# Changes to an antibody Fv against a bacteriophage protein

The target is a bacteriophage protein: MRKNRRFTVEDLKEYSISKGYVLEFHRYKKVFTLRKAENPASWSWVYFPHTEDKLVELVDDLTYEGWLIAIDKTITEISEPDKINL

The starting Fv, numbered sequentially along each chain, is: VH: QVQLQQSGPRLVRPSQTLSLTCAISGDSVTGSQFLWSWIRQSPSRGLEWLGRTHPKHPGLNDYAVSVKSRITVNPDTSRNQFTLQLNSVTPEDTALYYCARDFVSIEYLYLHLDYWGQGTLVTVSS VL: QSALTQPASVSGSPGQSITISCTGTSSDLGYYNGVSWYQQHPDKAPKVLLYEVSKRPSGVSSRFSGSKSGNTASLTISGLQAEDQADYHCSSDTANNQYVFGGGTKLTVL

Every structure and every verdict on binding here is computed, not measured.

1. With heavy H57R+I106P+L111Y in place, predicted binding stays level. In CDR-H2, the arginine gives up the histidine's hydrogen bonds to target Y47 and the E52 backbone, and takes over the salt bridge to target E77 from heavy K56. In CDR-H3, the proline keeps target W43 but loses T33, while the tyrosine grazes target W45. Gains and losses may cancel, and the starting Fv remains the reference.

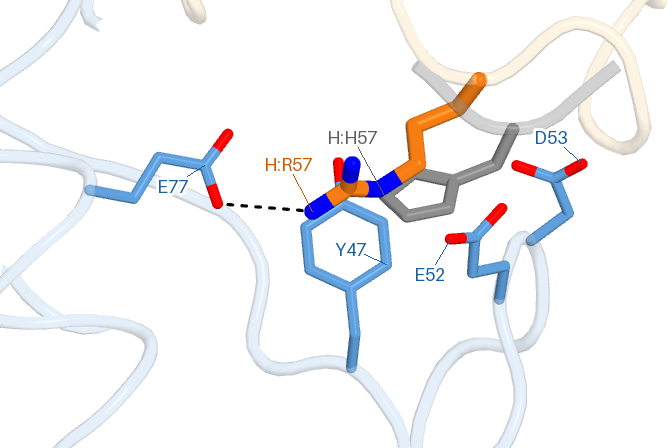
Heavy H57R, with the old side chain gray, the new one orange, and target Y47, E52, D53 and E77 blue. Each close-up shows one of several predicted models, with close polar atoms joined by dashes; the discussion ignores those that don't recur across predictions.

2. Heavy S32G+K56S is likely a wash for predicted binding. The glycine in CDR-H1 loses a hydrogen bond to the target W43 backbone and contact with target S44, and shortening heavy K56 removes its salt bridge to target E77. The contacts do not show what compensates, though exposed polar pairs often gain little over their interactions with water. Neither change is kept.

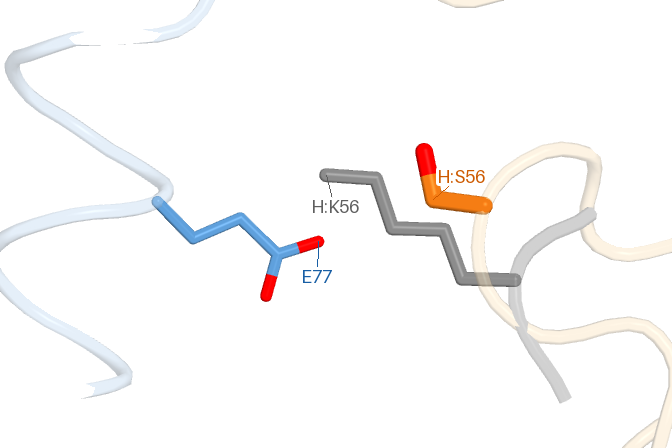
Heavy K56S beside target E77.

3. The heavy Y108N + light D93Y variant is predicted to bind about as tightly as the reference. Heavy 108 only brushes target K29 with either side chain. In CDR-L3, light D93Y removes a salt bridge to that lysine, and heavy L109 also slips off target T33. This charge pair seems dispensable, and the reference stands.

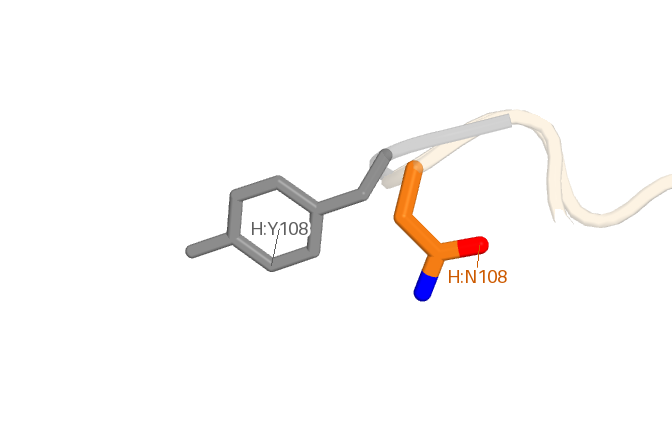
Close-up of heavy Y108N.

4. By the model's reckoning, heavy L111Y + light Y32W is a stronger binder than the reference. Both sit at the margin: heavy 111 trades a glancing contact with target K29 for one with W45, and light 32, in CDR-L1, still skims target Y28. The benefit may be indirect, since heavy I106 now rests against target R35 and heavy Y110 against target K29, although heavy L109 leaves target W45. Neither change can be credited alone, and both enter the reference.

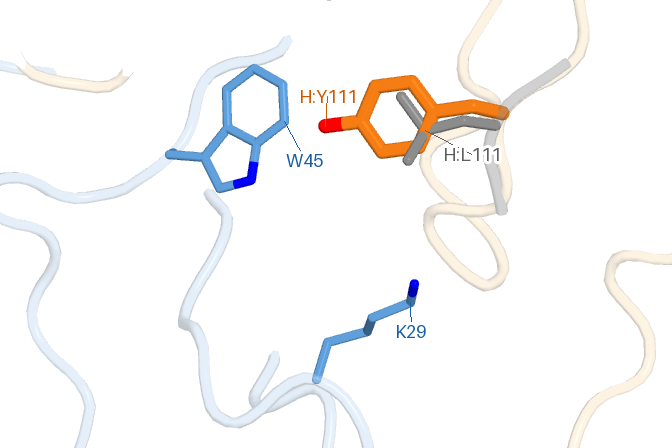
Heavy L111Y with target K29 and W45.

5. The heavy S105T + light D28V variant is expected to associate with the target more readily than the reference. The threonine adds a methyl group in CDR-H3 and just reaches target W43, while light 28 has no stable contact before or after. Heavy L35 now settles against target W45. A better fit around the two tryptophans is plausible, though the direct contacts explain little. This design becomes the reference.

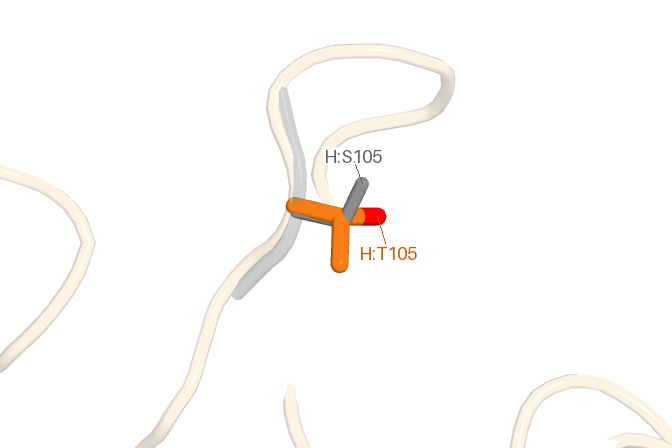
Close-up of heavy S105T.

6. Once heavy S32H+V104F+E107H is in the sequence, computed affinity is far lower. In the reference, heavy S32 hydrogen-bonds to target S44 and the W43 backbone, heavy V104 fits against target W43 and W45, and heavy E107 grazes target H26. Rings at heavy 32 and 104 could crowd this patch, but the variant cannot be placed reliably on the target, so that is conjecture. The changes are dropped.

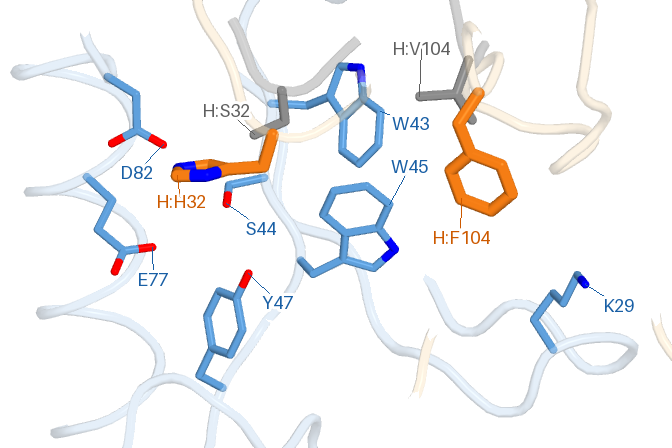
Heavy S32H+V104F among target K29, W43, S44, W45, Y47, E77 and D82.

7. With heavy S28K+L35F+Y110V in place, predicted binding rises. The lysine just reaches target N85, the phenylalanine offers target W45 an aromatic partner in place of leucine, and the valine gives up what had become a faint contact with target K29. CDR-H1 also gains hydrogen bonds: heavy G31 to target I84 between backbones, heavy S32 to target E77, and heavy Q33 to the target A41 backbone. Meanwhile heavy S32 releases target W43, and heavy K56 no longer leans on target E77. The changes together may seat CDR-H1 better, and all pass into the reference.

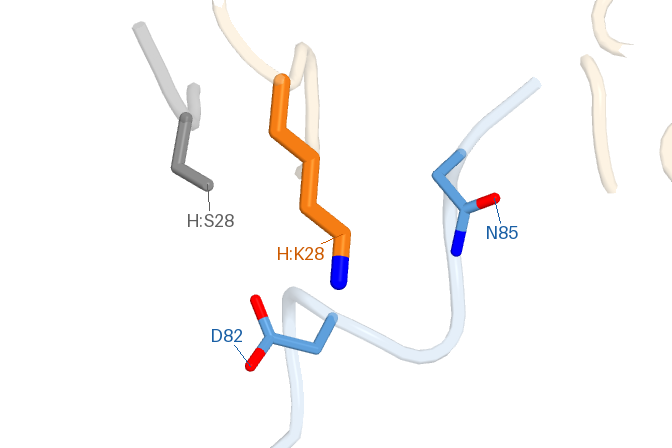
Heavy S28K near target D82 and N85.

8. Heavy V104I + light Y31F is likely a large setback for predicted binding. The isoleucine still lies against target W43 and W45, but light 31, without its hydroxyl, loses target Y28. The hydrogen bonds from heavy G31 to target I84 and heavy S32 to target E77 also go. Extra bulk at the tryptophans might displace CDR-H1, or the hydroxyl might matter in itself; this design cannot separate the two. The reference is unchanged.

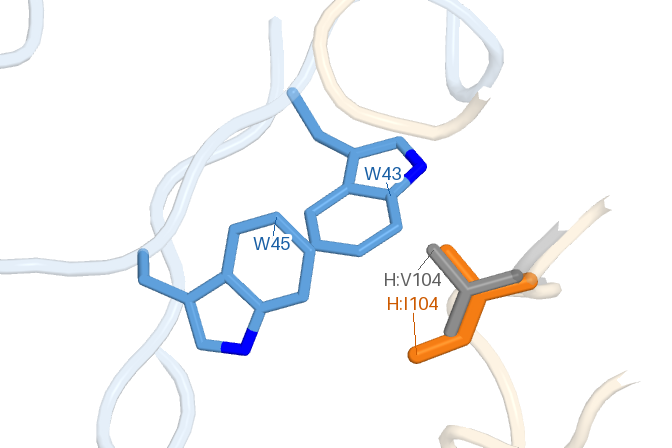
Heavy V104I with target W43 and W45.

9. The heavy K28S+G31A+F34Y variant is predicted to bind less tightly than the reference. Heavy 28 stays peripheral and heavy 34 stays off the target, but the alanine loses the backbone hydrogen bonds that glycine makes with target P81 and I84. Glycine permits conformations that alanine disfavors, which this pairing may need. A new salt bridge from heavy K56 to target D82 apparently fails to compensate, and the design is set aside.

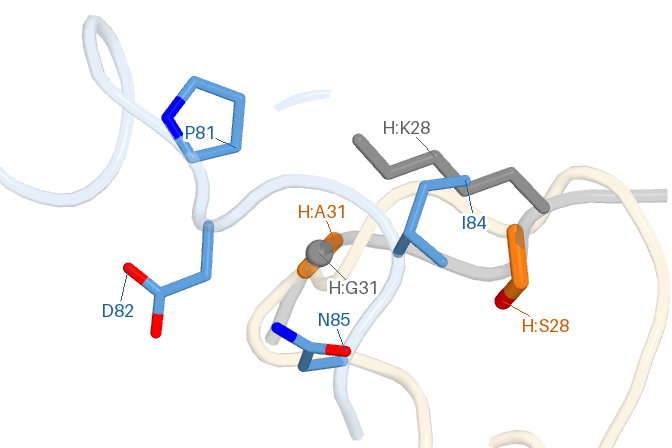
Heavy K28S+G31A alongside target P81, D82, I84 and N85.

10. By the model's reckoning, heavy P55N+E107L is a weaker binder than the reference. The CDR-H2 proline nestles against target N85 and L86, whereas asparagine holds neither, and heavy W36 loses target L86 too. Heavy 107 only skims target H26 either way. The loss of a rigid, nonpolar ring beside the target's C-terminal tail seems the likelier cause, though it is not isolated. Neither change carries forward.

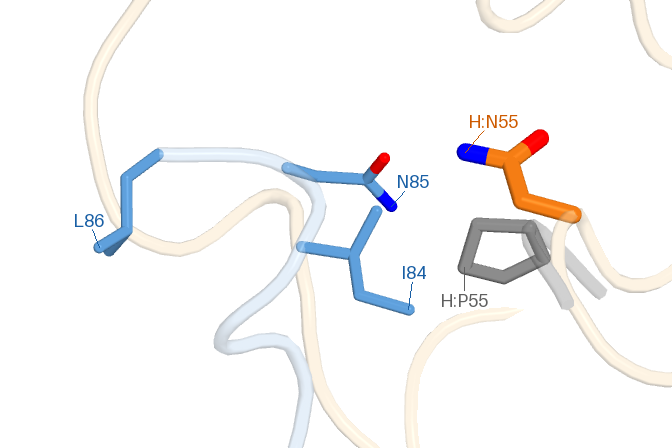
Heavy P55N with target I84, N85 and L86.

11. The heavy P55N+T105N variant is expected to associate far less readily than the reference. Heavy 55 again loses target N85 and L86, and heavy 105 loses its slight touch on target W43. The pose shifts, parting heavy I24, T30 and G31 from target L86, D82 and I84 respectively. The steeper fall than in design 10 suggests that the change accompanying heavy P55N matters too. The reference holds.

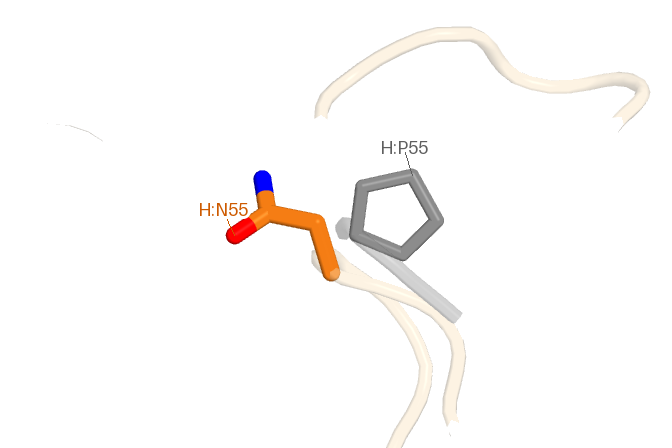
Heavy P55N, with the old binder laid onto the new pose.

12. Once heavy V29A+F35Y is in the sequence, computed affinity is much lower. The valine brushes target I84, N85 and L86, while alanine reaches only I84. The tyrosine hydrogen-bonds to target W45 where phenylalanine makes nonpolar contact. Heavy L60 loses that tryptophan, and heavy G31 loses its bond to target I84. Either reduced bulk at heavy 29 or the hydroxyl at heavy 35 could unsettle CDR-H1, and both are discarded.

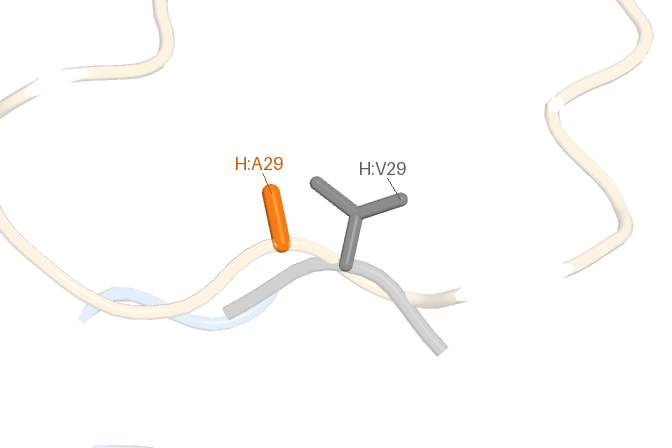
Close-up of heavy V29A.

13. With heavy K28S+F35L + light V28D in place, predicted binding falls sharply. Each change restores a starting residue. The serine rests on target I84, the leucine loses target W45, and light 28 remains out of contact. Heavy T30 and K56 gain polar links to target D82, but heavy G31 and K56 let go of target I84. The result supports the reference's residues as a group, and they stay.

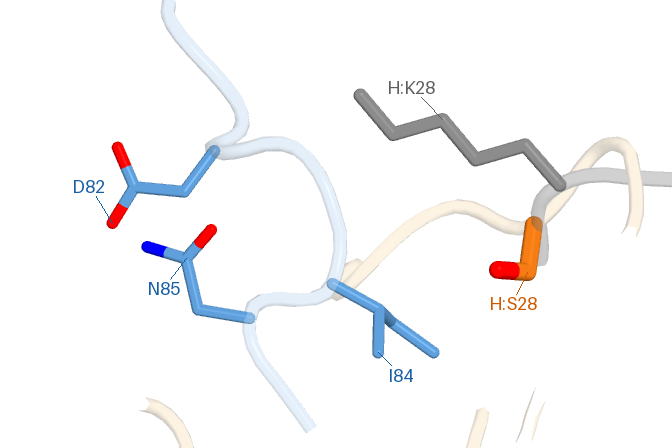
Heavy K28S near target D82, I84 and N85.

14. Heavy H57M+L109Y+Y111L is likely a major setback for predicted binding. In the reference, heavy H57 hydrogen-bonds to target Y47, E77 and the E52 backbone, a network methionine cannot reproduce. Heavy L109 fits among target H26, K29, T33 and W43, where tyrosine may be too large, and heavy Y111 grazes target W45. No trustworthy placement emerges for the variant, so the cause remains uncertain. The reference is retained.

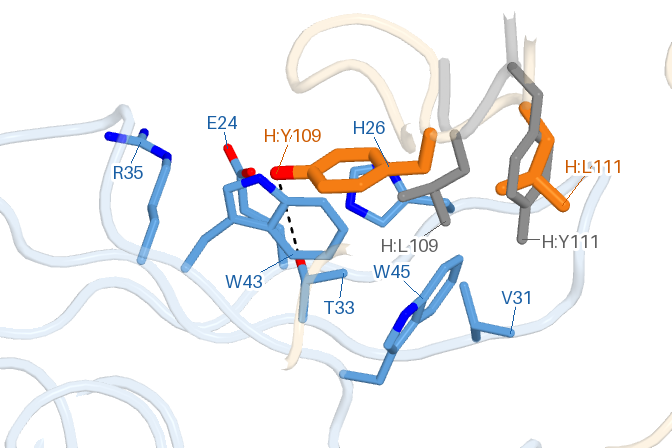
Heavy L109Y+Y111L among target E24, H26, V31, T33, R35, W43 and W45.

15. The heavy G31A+Q33D variant is predicted to bind far less tightly than the reference. Alanine again loses the backbone pairing with target P81 and I84. The shorter, charged aspartate gives up both the glutamine's hydrogen bond to the target A41 backbone and its contact with target W43. Loosening CDR-H1 at the tail and the tryptophan together may explain a larger drop than in design 9. Neither change is kept.

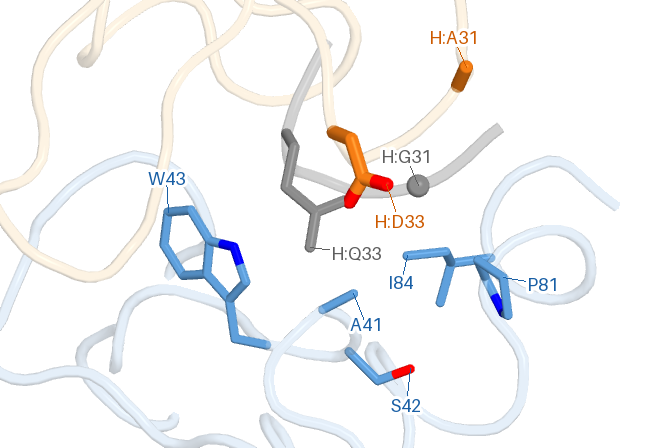
Heavy G31A+Q33D with target A41, S42, W43, P81 and I84.

The best overall is design 7, carrying heavy S28K+L35F+S105T+Y110V+L111Y and light D28V+Y32W. It is predicted to bind far better than the starting Fv, with moderate confidence in the interface. Its sequence is: VH: QVQLQQSGPRLVRPSQTLSLTCAISGDKVTGSQFFWSWIRQSPSRGLEWLGRTHPKHPGLNDYAVSVKSRITVNPDTSRNQFTLQLNSVTPEDTALYYCARDFVTIEYLVYHLDYWGQGTLVTVSS VL: QSALTQPASVSGSPGQSITISCTGTSSVLGYWNGVSWYQQHPDKAPKVLLYEVSKRPSGVSSRFSGSKSGNTASLTISGLQAEDQADYHCSSDTANNQYVFGGGTKLTVL

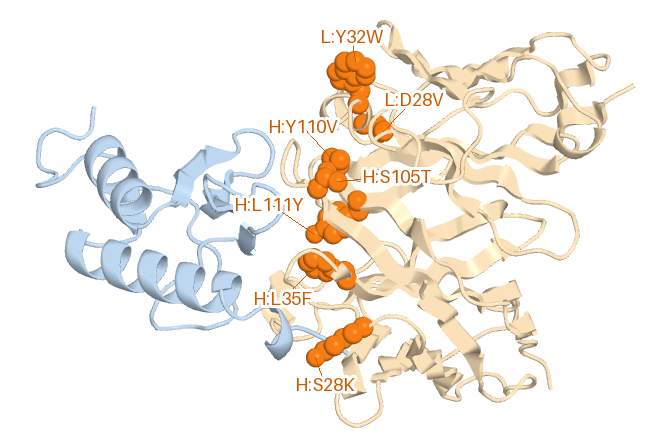
The final complex, with the target pale blue, the binder pale orange, and side chains that differ from the start as orange spheres.

The predictions favor a binder that covers target W43 and W45 with closely fitted nonpolar side chains, here heavy F35, L60, V104, I106 and L109. Around that patch they favor hydrogen-bonding residues: heavy S32 for target S44 and E77, heavy Q33 for the target A41 backbone, and heavy H57 for target Y47, E52 and E77. The light chain contributes mainly the aromatic Y31 against target Y28.

They also favor holding the target's tail, P81 to L86, with glycine at heavy 31 for backbone pairing and proline at heavy 55 for a firm nonpolar surface. The bond from heavy G31 to target I84 disappears in every weaker design that can be placed. Target L86 also lies against heavy W36 and framework residues including I24 and F82, a contact that deserves caution because such positions are usually buried.

The predictions argue against added bulk at heavy 31, 32, 104 or 109, asparagine at heavy 55, aspartate at heavy 33, and replacing heavy F35, H57 or light Y31, although each warning rests on changes made in combination. The starting salt bridges appear expendable, and what the predictions favor most is a close fit at the tryptophans with backbone hydrogen bonds to the tail.